# Antibody variants against an R3H domain-containing protein

A tryptophan sits on a loop just past the end of a helix, and the antibody's light chain gathers around its broad ring. It is our landmark on the target, a bacterial R3H domain-containing protein.

Here is the target sequence, which may be one domain of the protein: MEEKVTKTAEEILVKILTLLGLEFKIESVPKEDCGKEWIEFQITTPEPGFIIGYHGQTLRDLEFLVNLAVFRKIGQWARIVLNVGEYQERRENFLKTLALKTAEKAKFLKEPIALSPMPGKERRIVHLALQEDSAVKTESAGEGEKRKVVIYPNNSSLPTN

And here is the starting antibody Fv: VH: QVQLVQSGAEVKKPGASVKVSCKASGYTFTDDHINWMRQAPGQGLEWMGWIWPKLRTATYADKFQGRVTFTLDTSISTAYMELSRLRSDDTAVYYCARGDLQRVYMAYWGQGTLVTVSS VL: DVVMTQSPLSLPVTLGQPASISCRSSQSYDFEFWSLLLHWYLQKPGQSPQLLIYLLSNRYSGVPDRFSGSGSGTDFTLKISRVEAEDVGVYYCMQFFENSFTFGQGTKLEIK

This is the structural model for those sequences.
């Protein structure tokens, strides 16, 4: 089953990237974390921005389409994750740094600070990055594409009514 | 036109088994899953699992694993759900539905089959 | 082992007024595409469930435009802009996750 899923996903991904007119190289790696298993495809291309898109939106859409196409062919949903070069690692590190810096600003200003809207996976990275900071509290606020993390300092100067 | 027609109501005693049929028409039977749901009186919907006629592969919800079996007769485009070791809390309306592998939903449902388990 | 929690469970509404139904997923992994695999059903009295909204926000064929769906992450909403008598029944959200479908408990909509 895993080999069939990997081969099917690779064929679909290759077809899509070829139709987009891209030069690319693909490597697949099985992954596991906390009892969850998935197959990660590493995509190397001279034009990574074309696949990543605005805030990674294109990459997430491509990932969904590949997962759905595999489900259609196999009749079973398999978790397939796409990554382009070091994009996911750089994005995660950026979000961790942003969370830490914003938390320090919120503490200094004694006011809540909202980060820009971001997907739930990214909001989780921010929440986890500040999990150990007892001087702040984080909450997700907003709906849909506007959902974002708000960082609250425990010493807020905002009125409490 | 897509249609799923289920077998008629059944009355069973505790410990027995029941087998509900679901005859599909109006589409290629092997294209999509057949899903099974149940609904106890006054209660919500509960997914029991699916079978894919193309590969004859079934997935069962954890709650029903070991008590439910899905089978097929592809010559008459019919799926079957058999639930064994019946209990009074298995009294429910049982539904089949055509799963859509492209959109991952169920748009076409059978009319339901009432199974009553009483002593 | 996903649990879908609907709110409210009972929803009396005056004809012509808006209605809103919430659905929240208990699944802890926040992969964005899981929120897209969320659907809404209406079960009218004595009938099989009928699909209203699929893939978060798309109206199924024949569904009036007064129905709309939205949401992200683990929080989802079905809205009816003007409730009509034919809208009476039990509304269910349904999420697909890890080769399983999970229904919410249902929200019974009634006309006051």
């Amino acid at each position: 089953m895993e080999e069939k899923v990997t081969k099917t996903a690779e064929e679909i991904l290759v077809k899509i990237l070829t139709l987009l007119g891209l030069e690319f190289k693909i490597e697949s790696v099985p992954k596991e974390d906390c009892g969850k298993e998935w197959i990660e495809f590493q995509i190397t291309t001279p034009e990574p921005g074309f696949i990543i898109g605005y805030h990674g939106q294109t990459l997430r859409d491509l990932e969904f389409l590949v997962n759905l196409a595999v489900f259609r062919k196999i009749g079973q949903w398999a978790r397939i994750v796409l990554n382009v070069g070091e994009y996911q690692e750089r994005r995660e590190n950026f979000l961790k740094t942003l969370a830490l810096k914003t938390a320090e600003k919120a503490k200094f200003l004694k006011e809540p600070i909202a980060l820009s809207p971001m997907p739930g996976k990214e909001r989780r990275i921010v929440h986890l990055a500040l999990q150990e900071d007892s001087a702040v509290k984080t909450e997700s606020a907003g709906e849909g594409e506007k959902r974002k993390v708000v960082i609250y300092p425990n010493n807020s100067s905002l009125p409490t009514n | 036109q897509v249609q799923l027609v289920q077998s008629g109501a059944e009355v069973k005693k505790p410990g027995a088994s029941v087998k509900v049929s679901c005859k599909a028409s109006g589409y290629t039977f092997t294209d999509d899953h057949i899903n099974w749901m149940r609904q106890a009186p006054g209660q919500g919907l509960e997914w029991m699992g699916w079978i894919w006629p193309k590969l004859r592969t079934a997935t069962y919800a954890d709650k029903f694993q070991g008590r439910v079996t899905f089978t097929l007769d592809t010559s008459i485009s019919t799926a079957y759900m058999e639930l064994s070791r019946l209990r009074s809390d298995d009294t429910a309306v049982y539904y089949c539905a055509r799963g859509d592998l492209q959109r991952v939903y169920m748009a076409y449902w059978g009319q339901g089959t009432l199974v009553t388990v009483s002593s | 082992d996903v649990v879908m929690t609907q709110s409210p469970l009972s929803l009396p509404v005056t004809l012509g007024q808006p209605a809103s139904i919430s659905c929240r997923s208990s699944q802890s992994y926040d992969f964005e595409f899981w929120s897209l695999l969320l659907h809404w059903y209406l079960q009218k009295p004595g009938q099989s469930p009928q699909l209203l909204i699929y893939l978060l926000s798309n109206r199924y064929s024949g569904v009036p435009d007064r129905f709309s769906g939205s949401g992200s992450g683990t929080d989802f909403t079905l809205k009816i802009s003007r409730v009509e008598a034919e809208d009476v029944g039990v509304y269910y959200c349904m999420q697909f996750f890890e080769n399983s479908f999970t229904f919410g408990q249902g929200t019974k909509l009634e006309i006051k």

The structures we look at are computed rather than measured, and every verdict on binding is a prediction drawn from the modelled interface. Antibody residues carry the label VH or VL, while unlabelled residues belong to the target. Numbering runs sequentially along each chain.

Our tryptophan is Trp77. The helix before it presents Phe64 and Phe71, and nearby lie the polar Glu63, Gln76 and Arg79. At the start, VL covers Phe64 and Trp77, while VH meets Phe71 and the stretch from Ile74 to Gln76. Each design is made from the best design so far and compared with it.

1. We begin with VL L37R in CDR-L1, where the leucine rests against Phe64 and Trp77. The mutation is predicted to impair binding, so we keep the starting design. No reliable placement of the antibody emerges, but a charged side chain is probably a poor substitute for a hydrophobic one against these rings.

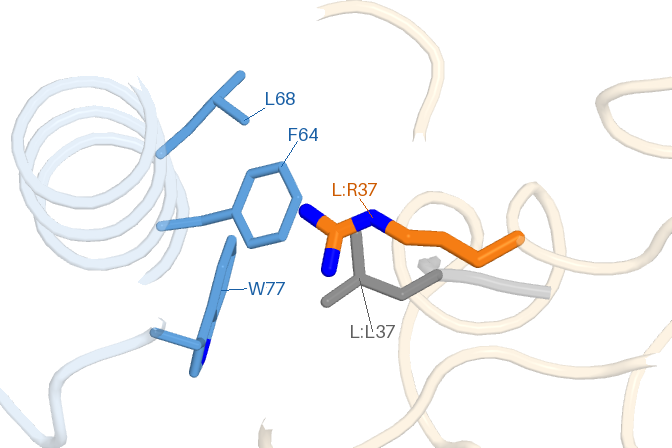
VL L37R with target Phe64, Leu68 and Trp77, showing the old side chain in gray, the new one in orange and the target's residues in blue. Throughout, dashed lines are the polar contacts of just the one model drawn; a bond that most other predictions lack is treated as absent in the text.

2. In the same loop, VL F33W replaces a phenylalanine that touches Glu63, Phe64 and Trp77. By the model, this design is more likely to bind, and we carry it forward. The tryptophan keeps the aromatic contacts, reaches Asn67 and forms a hydrogen bond with Glu63. Elsewhere, salt bridges appear from VL Asp30 to Lys36 and from VL Glu98 to Arg79. An indole plausibly suits this spot because it offers both a wide face for the rings and an NH for the acid.

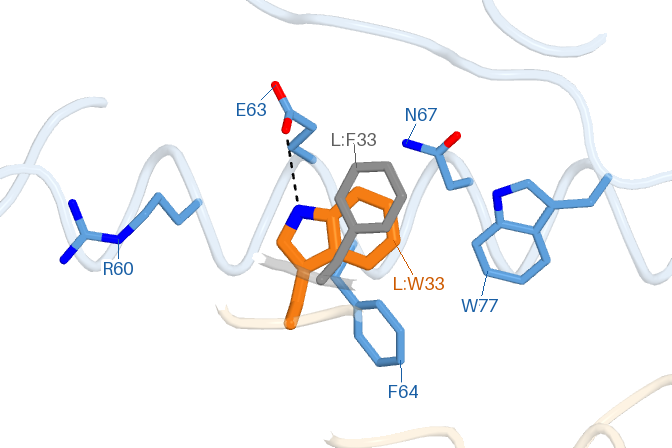
VL F33W with target Arg60, Glu63, Phe64, Asn67 and Trp77.

3. Now we cross to CDR-H2 for VH W52N. The tryptophan here lies against Ile74 and Gly75. This mutation is expected to reduce affinity sharply, and we leave it behind. The complex is too uncertain to read contacts from. Losing the ring's surface may be costly in this particular background, though that is only a guess.

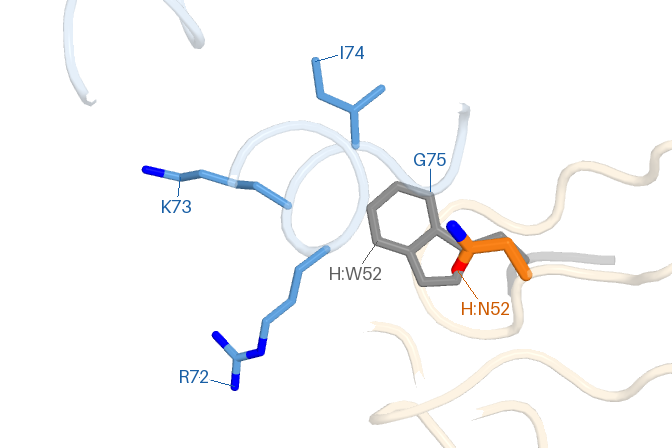
VH W52N with target Arg72, Lys73, Ile74 and Gly75.

4. Close by, VH W50R changes a tryptophan that only grazes Phe71, Gly75 and Gln76. The model makes this design far less likely to bind, so the tryptophan stays. We get no dependable structure, and such light contacts hardly explain so large a loss. Perhaps the ring supports the neighbouring antibody loops, or perhaps a charge is unwelcome beside Phe71.

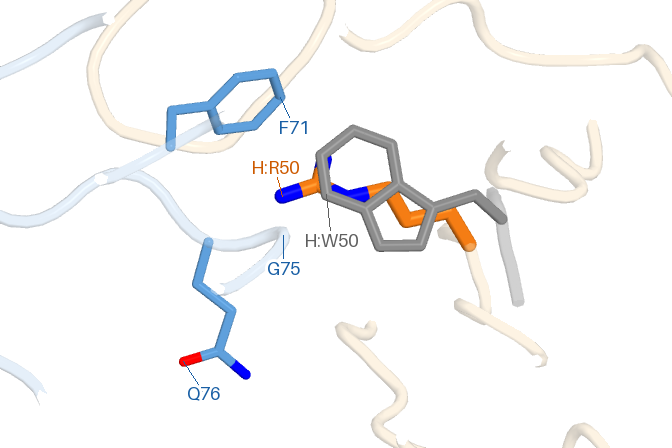
VH W50R with target Phe71, Gly75 and Gln76.

5. Turn to CDR-L3 and VL N99R. The asparagine nestles against Gln76 and Trp77, hydrogen bonding to the former and to the backbone of the latter. Predicted binding is severely impaired, and the mutation is dropped. With no trustworthy complex to inspect, we can only infer that arginine is too long to reproduce those close polar contacts.

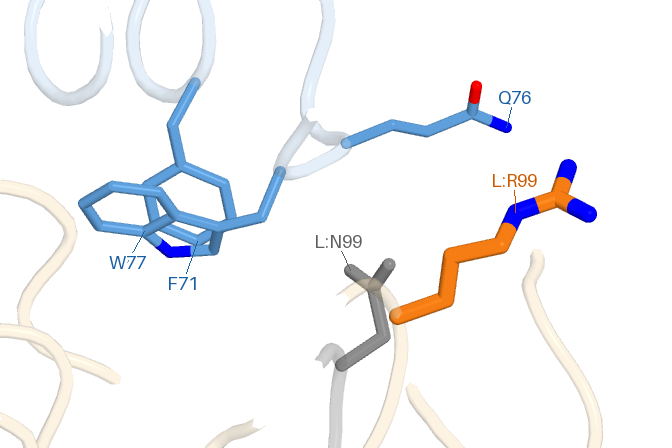
VL N99R with target Phe71, Gln76 and Trp77.

6. VL N99H puts a histidine in place of that same asparagine, with its hydrogen bonds to Gln76 and the Trp77 backbone. A large reduction in affinity is expected, so we keep the asparagine. Again the model cannot place the antibody with confidence. Histidine can donate and accept hydrogen bonds, which suggests that this position also depends on the size and geometry of the amide.

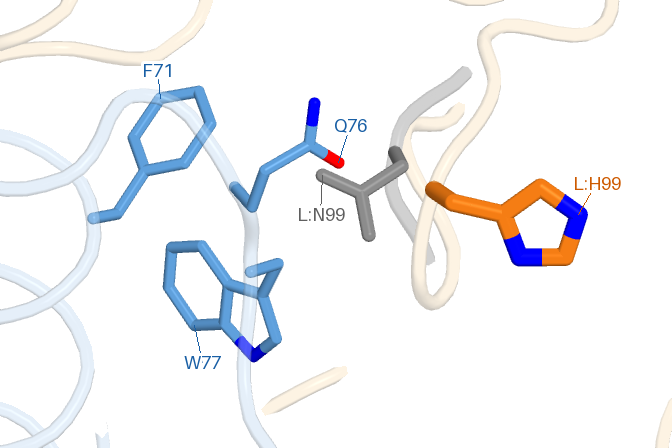
VL N99H with target Phe71, Gln76 and Trp77.

7. Back in CDR-L1, VL W33V replaces the tryptophan that hydrogen bonds to Glu63 and touches Phe64, Asn67 and Trp77. This design is less likely to bind, by the model, and is set aside. Valine reaches only Phe64, and VL Asp30 loses its salt bridges to Lys36 and Arg79. Tryptophan now comes out ahead of both phenylalanine and valine, probably because neither offers its span or its hydrogen bond donor.

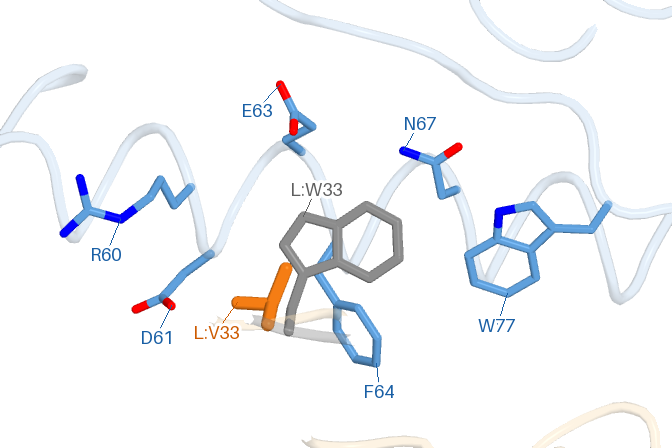
VL W33V with target Arg60, Asp61, Glu63, Phe64, Asn67 and Trp77.

8. In CDR-H3, VH V104F exchanges a valine that sits against Phe71 for an aromatic residue. The prediction is that binding suffers greatly, and valine remains. There is no convincing bound arrangement to examine. Since both side chains are hydrophobic, the likely trouble is that the ring needs more room than this position has.

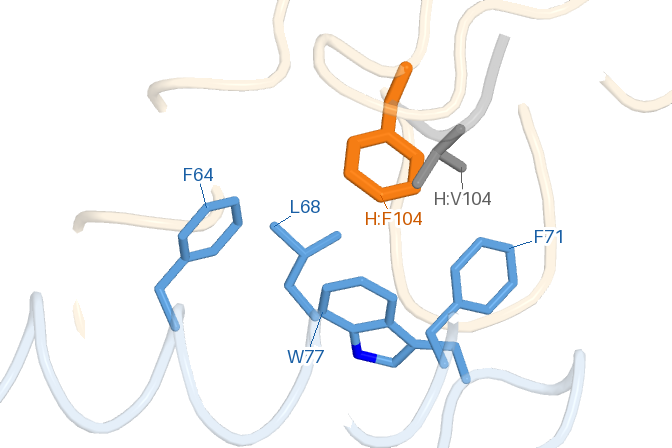
VH V104F with target Phe64, Leu68, Phe71 and Trp77.

9. Also in CDR-H3, VH Q102W alters a glutamine that leans on Arg72. Expected affinity is about the same, so the best design so far stands. Tryptophan leans on Arg72 too, while VL Asp30 loses its bridge to Lys36 and VL Asn99 its packing against Gln76. The position seems to tolerate bulk without giving it a new partner.

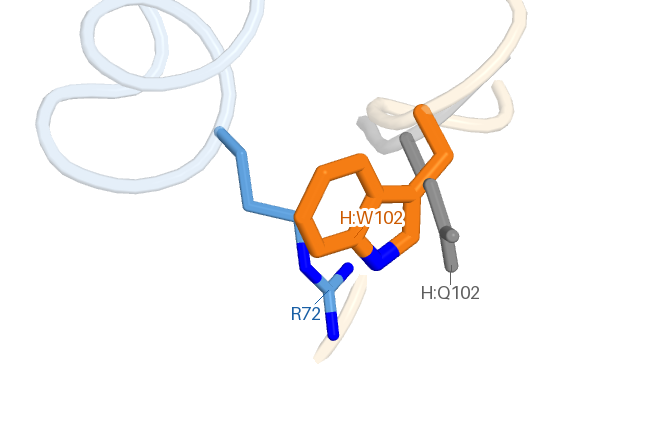
VH Q102W with target Arg72.

10. Consider VH H33W in CDR-H1. The histidine touches Phe71 and Gly75 and makes a hydrogen bond to the Gly75 backbone. This mutation is predicted to impair binding heavily, and we do not keep it. The modelled complex is unreliable, but a larger ring may well crowd the target's loop and put the hydrogen bond out of line.

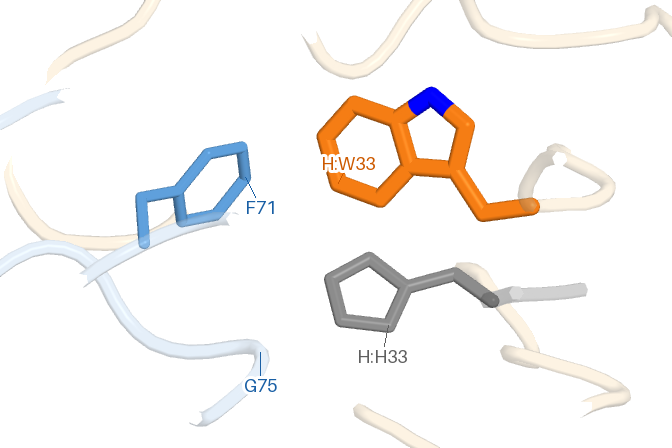
VH H33W with target Phe71 and Gly75.

11. At the base of CDR-H3, VH G99L replaces a glycine that has no consistent contact with the target. The mutation is expected to enhance affinity, and it joins VL F33W in the best design so far. Leucine now presses against Phe71, which VH His33 no longer does. Farther away, VL Ser72 gains a hydrogen bond to Arg123 and VL Lys79 a salt bridge to Glu143. The leucine probably fills spare room beside Phe71, and the antibody may settle a little differently as a result.

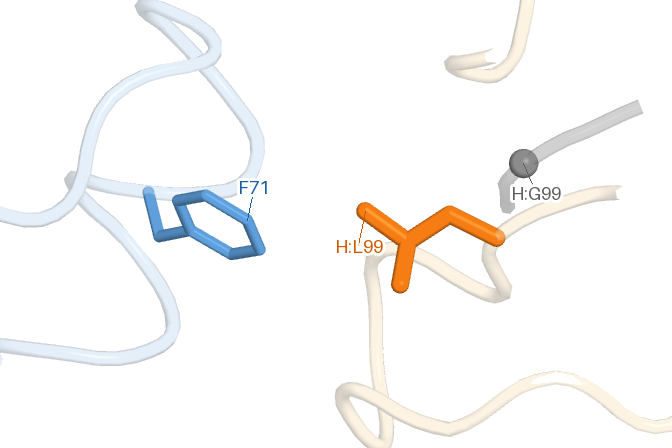
VH G99L with target Phe71.

12. With VL N99G we return to the CDR-L3 asparagine, which at this point lies against Gln76 and Trp77 and hydrogen bonds to the Trp77 backbone. Binding becomes much less likely, by the model, so asparagine is retained. Glycine scarcely reaches Trp77. VL Trp33 and VL Leu37 lose their contact with Trp77 as well, and VL Trp33 gives up its hydrogen bond to Glu63. Larger and smaller replacements all fare badly, suggesting that asparagine's fit helps hold the target's loop against VL.

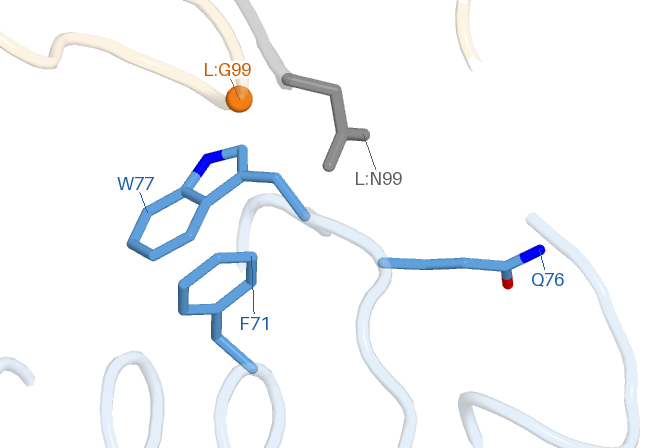
VL N99G with target Phe71, Gln76 and Trp77.

13. In CDR-L1, VL F31R changes a phenylalanine that currently rests on Val81, in a strand of the target. Binding is predicted to improve, and we carry the mutation forward. Arginine preserves the Val81 contact and adds a salt bridge to Glu63, although it also comes near the positive charge of Lys121. Presumably the attraction outweighs that repulsion.

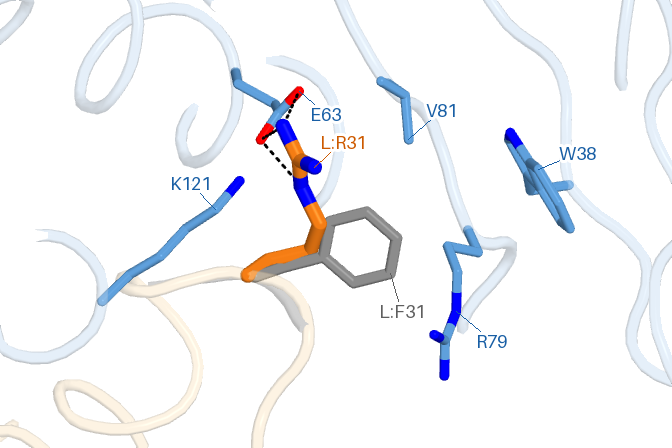
VL F31R with target Trp38, Glu63, Arg79, Val81 and Lys121.

14. Now take VH W52N in a background that includes VH G99L and VL F31R. The tryptophan still lies against Ile74 and Gly75. Predicted binding is essentially unchanged, and the best design so far keeps its tryptophan. Asparagine only brushes those residues, and both VH Thr59 and VL Asn99 lose hydrogen bonds to Gln76. These contacts do not explain why a mutation so costly in design 3 is tolerated here. The interface may have gained enough support elsewhere, but we cannot assign that to either intervening mutation alone.

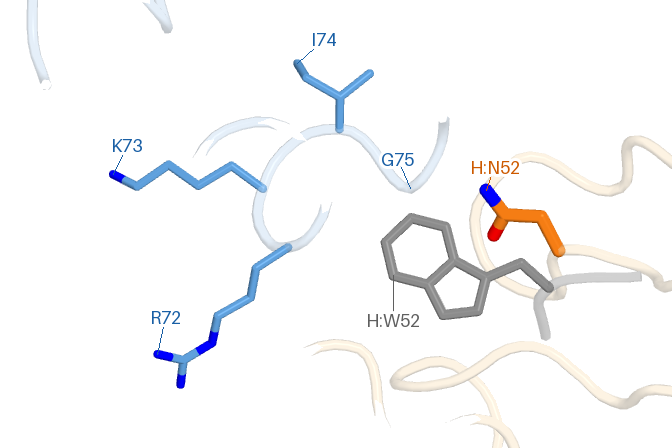
VH W52N with target Arg72, Lys73, Ile74 and Gly75.

The best overall is design 13, which combines VL F33W, VH G99L and VL F31R. By the model, it is far more likely to bind than the start, although its interface is predicted with only moderate confidence.

Here is its sequence: VH: QVQLVQSGAEVKKPGASVKVSCKASGYTFTDDHINWMRQAPGQGLEWMGWIWPKLRTATYADKFQGRVTFTLDTSISTAYMELSRLRSDDTAVYYCARLDLQRVYMAYWGQGTLVTVSS VL: DVVMTQSPLSLPVTLGQPASISCRSSQSYDREWWSLLLHWYLQKPGQSPQLLIYLLSNRYSGVPDRFSGSGSGTDFTLKISRVEAEDVGVYYCMQFFENSFTFGQGTKLEIK

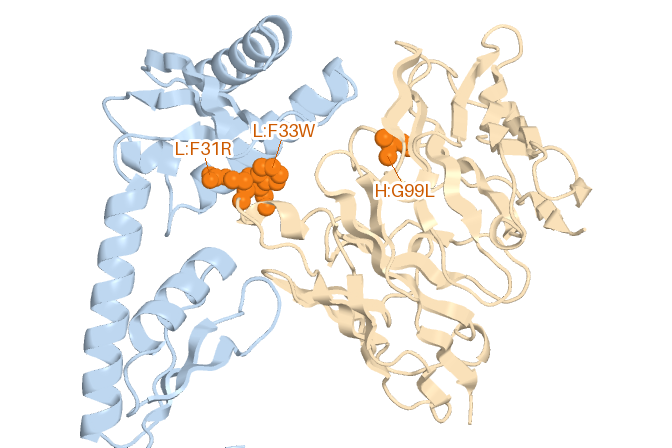
The whole final complex, with the target in pale blue, the antibody in pale orange and the side chains that differ from the start as orange spheres.

So what does this target want from a binder? The predictions favor well-fitted hydrophobic cover for Phe64, Phe71 and Trp77. That means tryptophan at VL 33 and leucine at VL 37 against Phe64 and Trp77, with leucine at VH 99 and a compact valine at VH 104 against Phe71. Around this core they favor specific polar partners: arginine at VL 31 and the indole of VL Trp33 for Glu63, asparagine at VL 99 for the Trp77 backbone, and histidine at VH 33 for the Gly75 backbone. Tryptophan is worth keeping at VH 50, its value at VH 52 depends on the background, and at VH 102 it brings no predicted gain.

The same predictions advise against arginine at VL 37 or VH 50, bulkier rings at VH 33 or VH 104, a small side chain at VL 33, and each replacement tried for VL Asn99. They favor added bulk where there appears to be room against the target, and added charge where an opposite charge is within reach.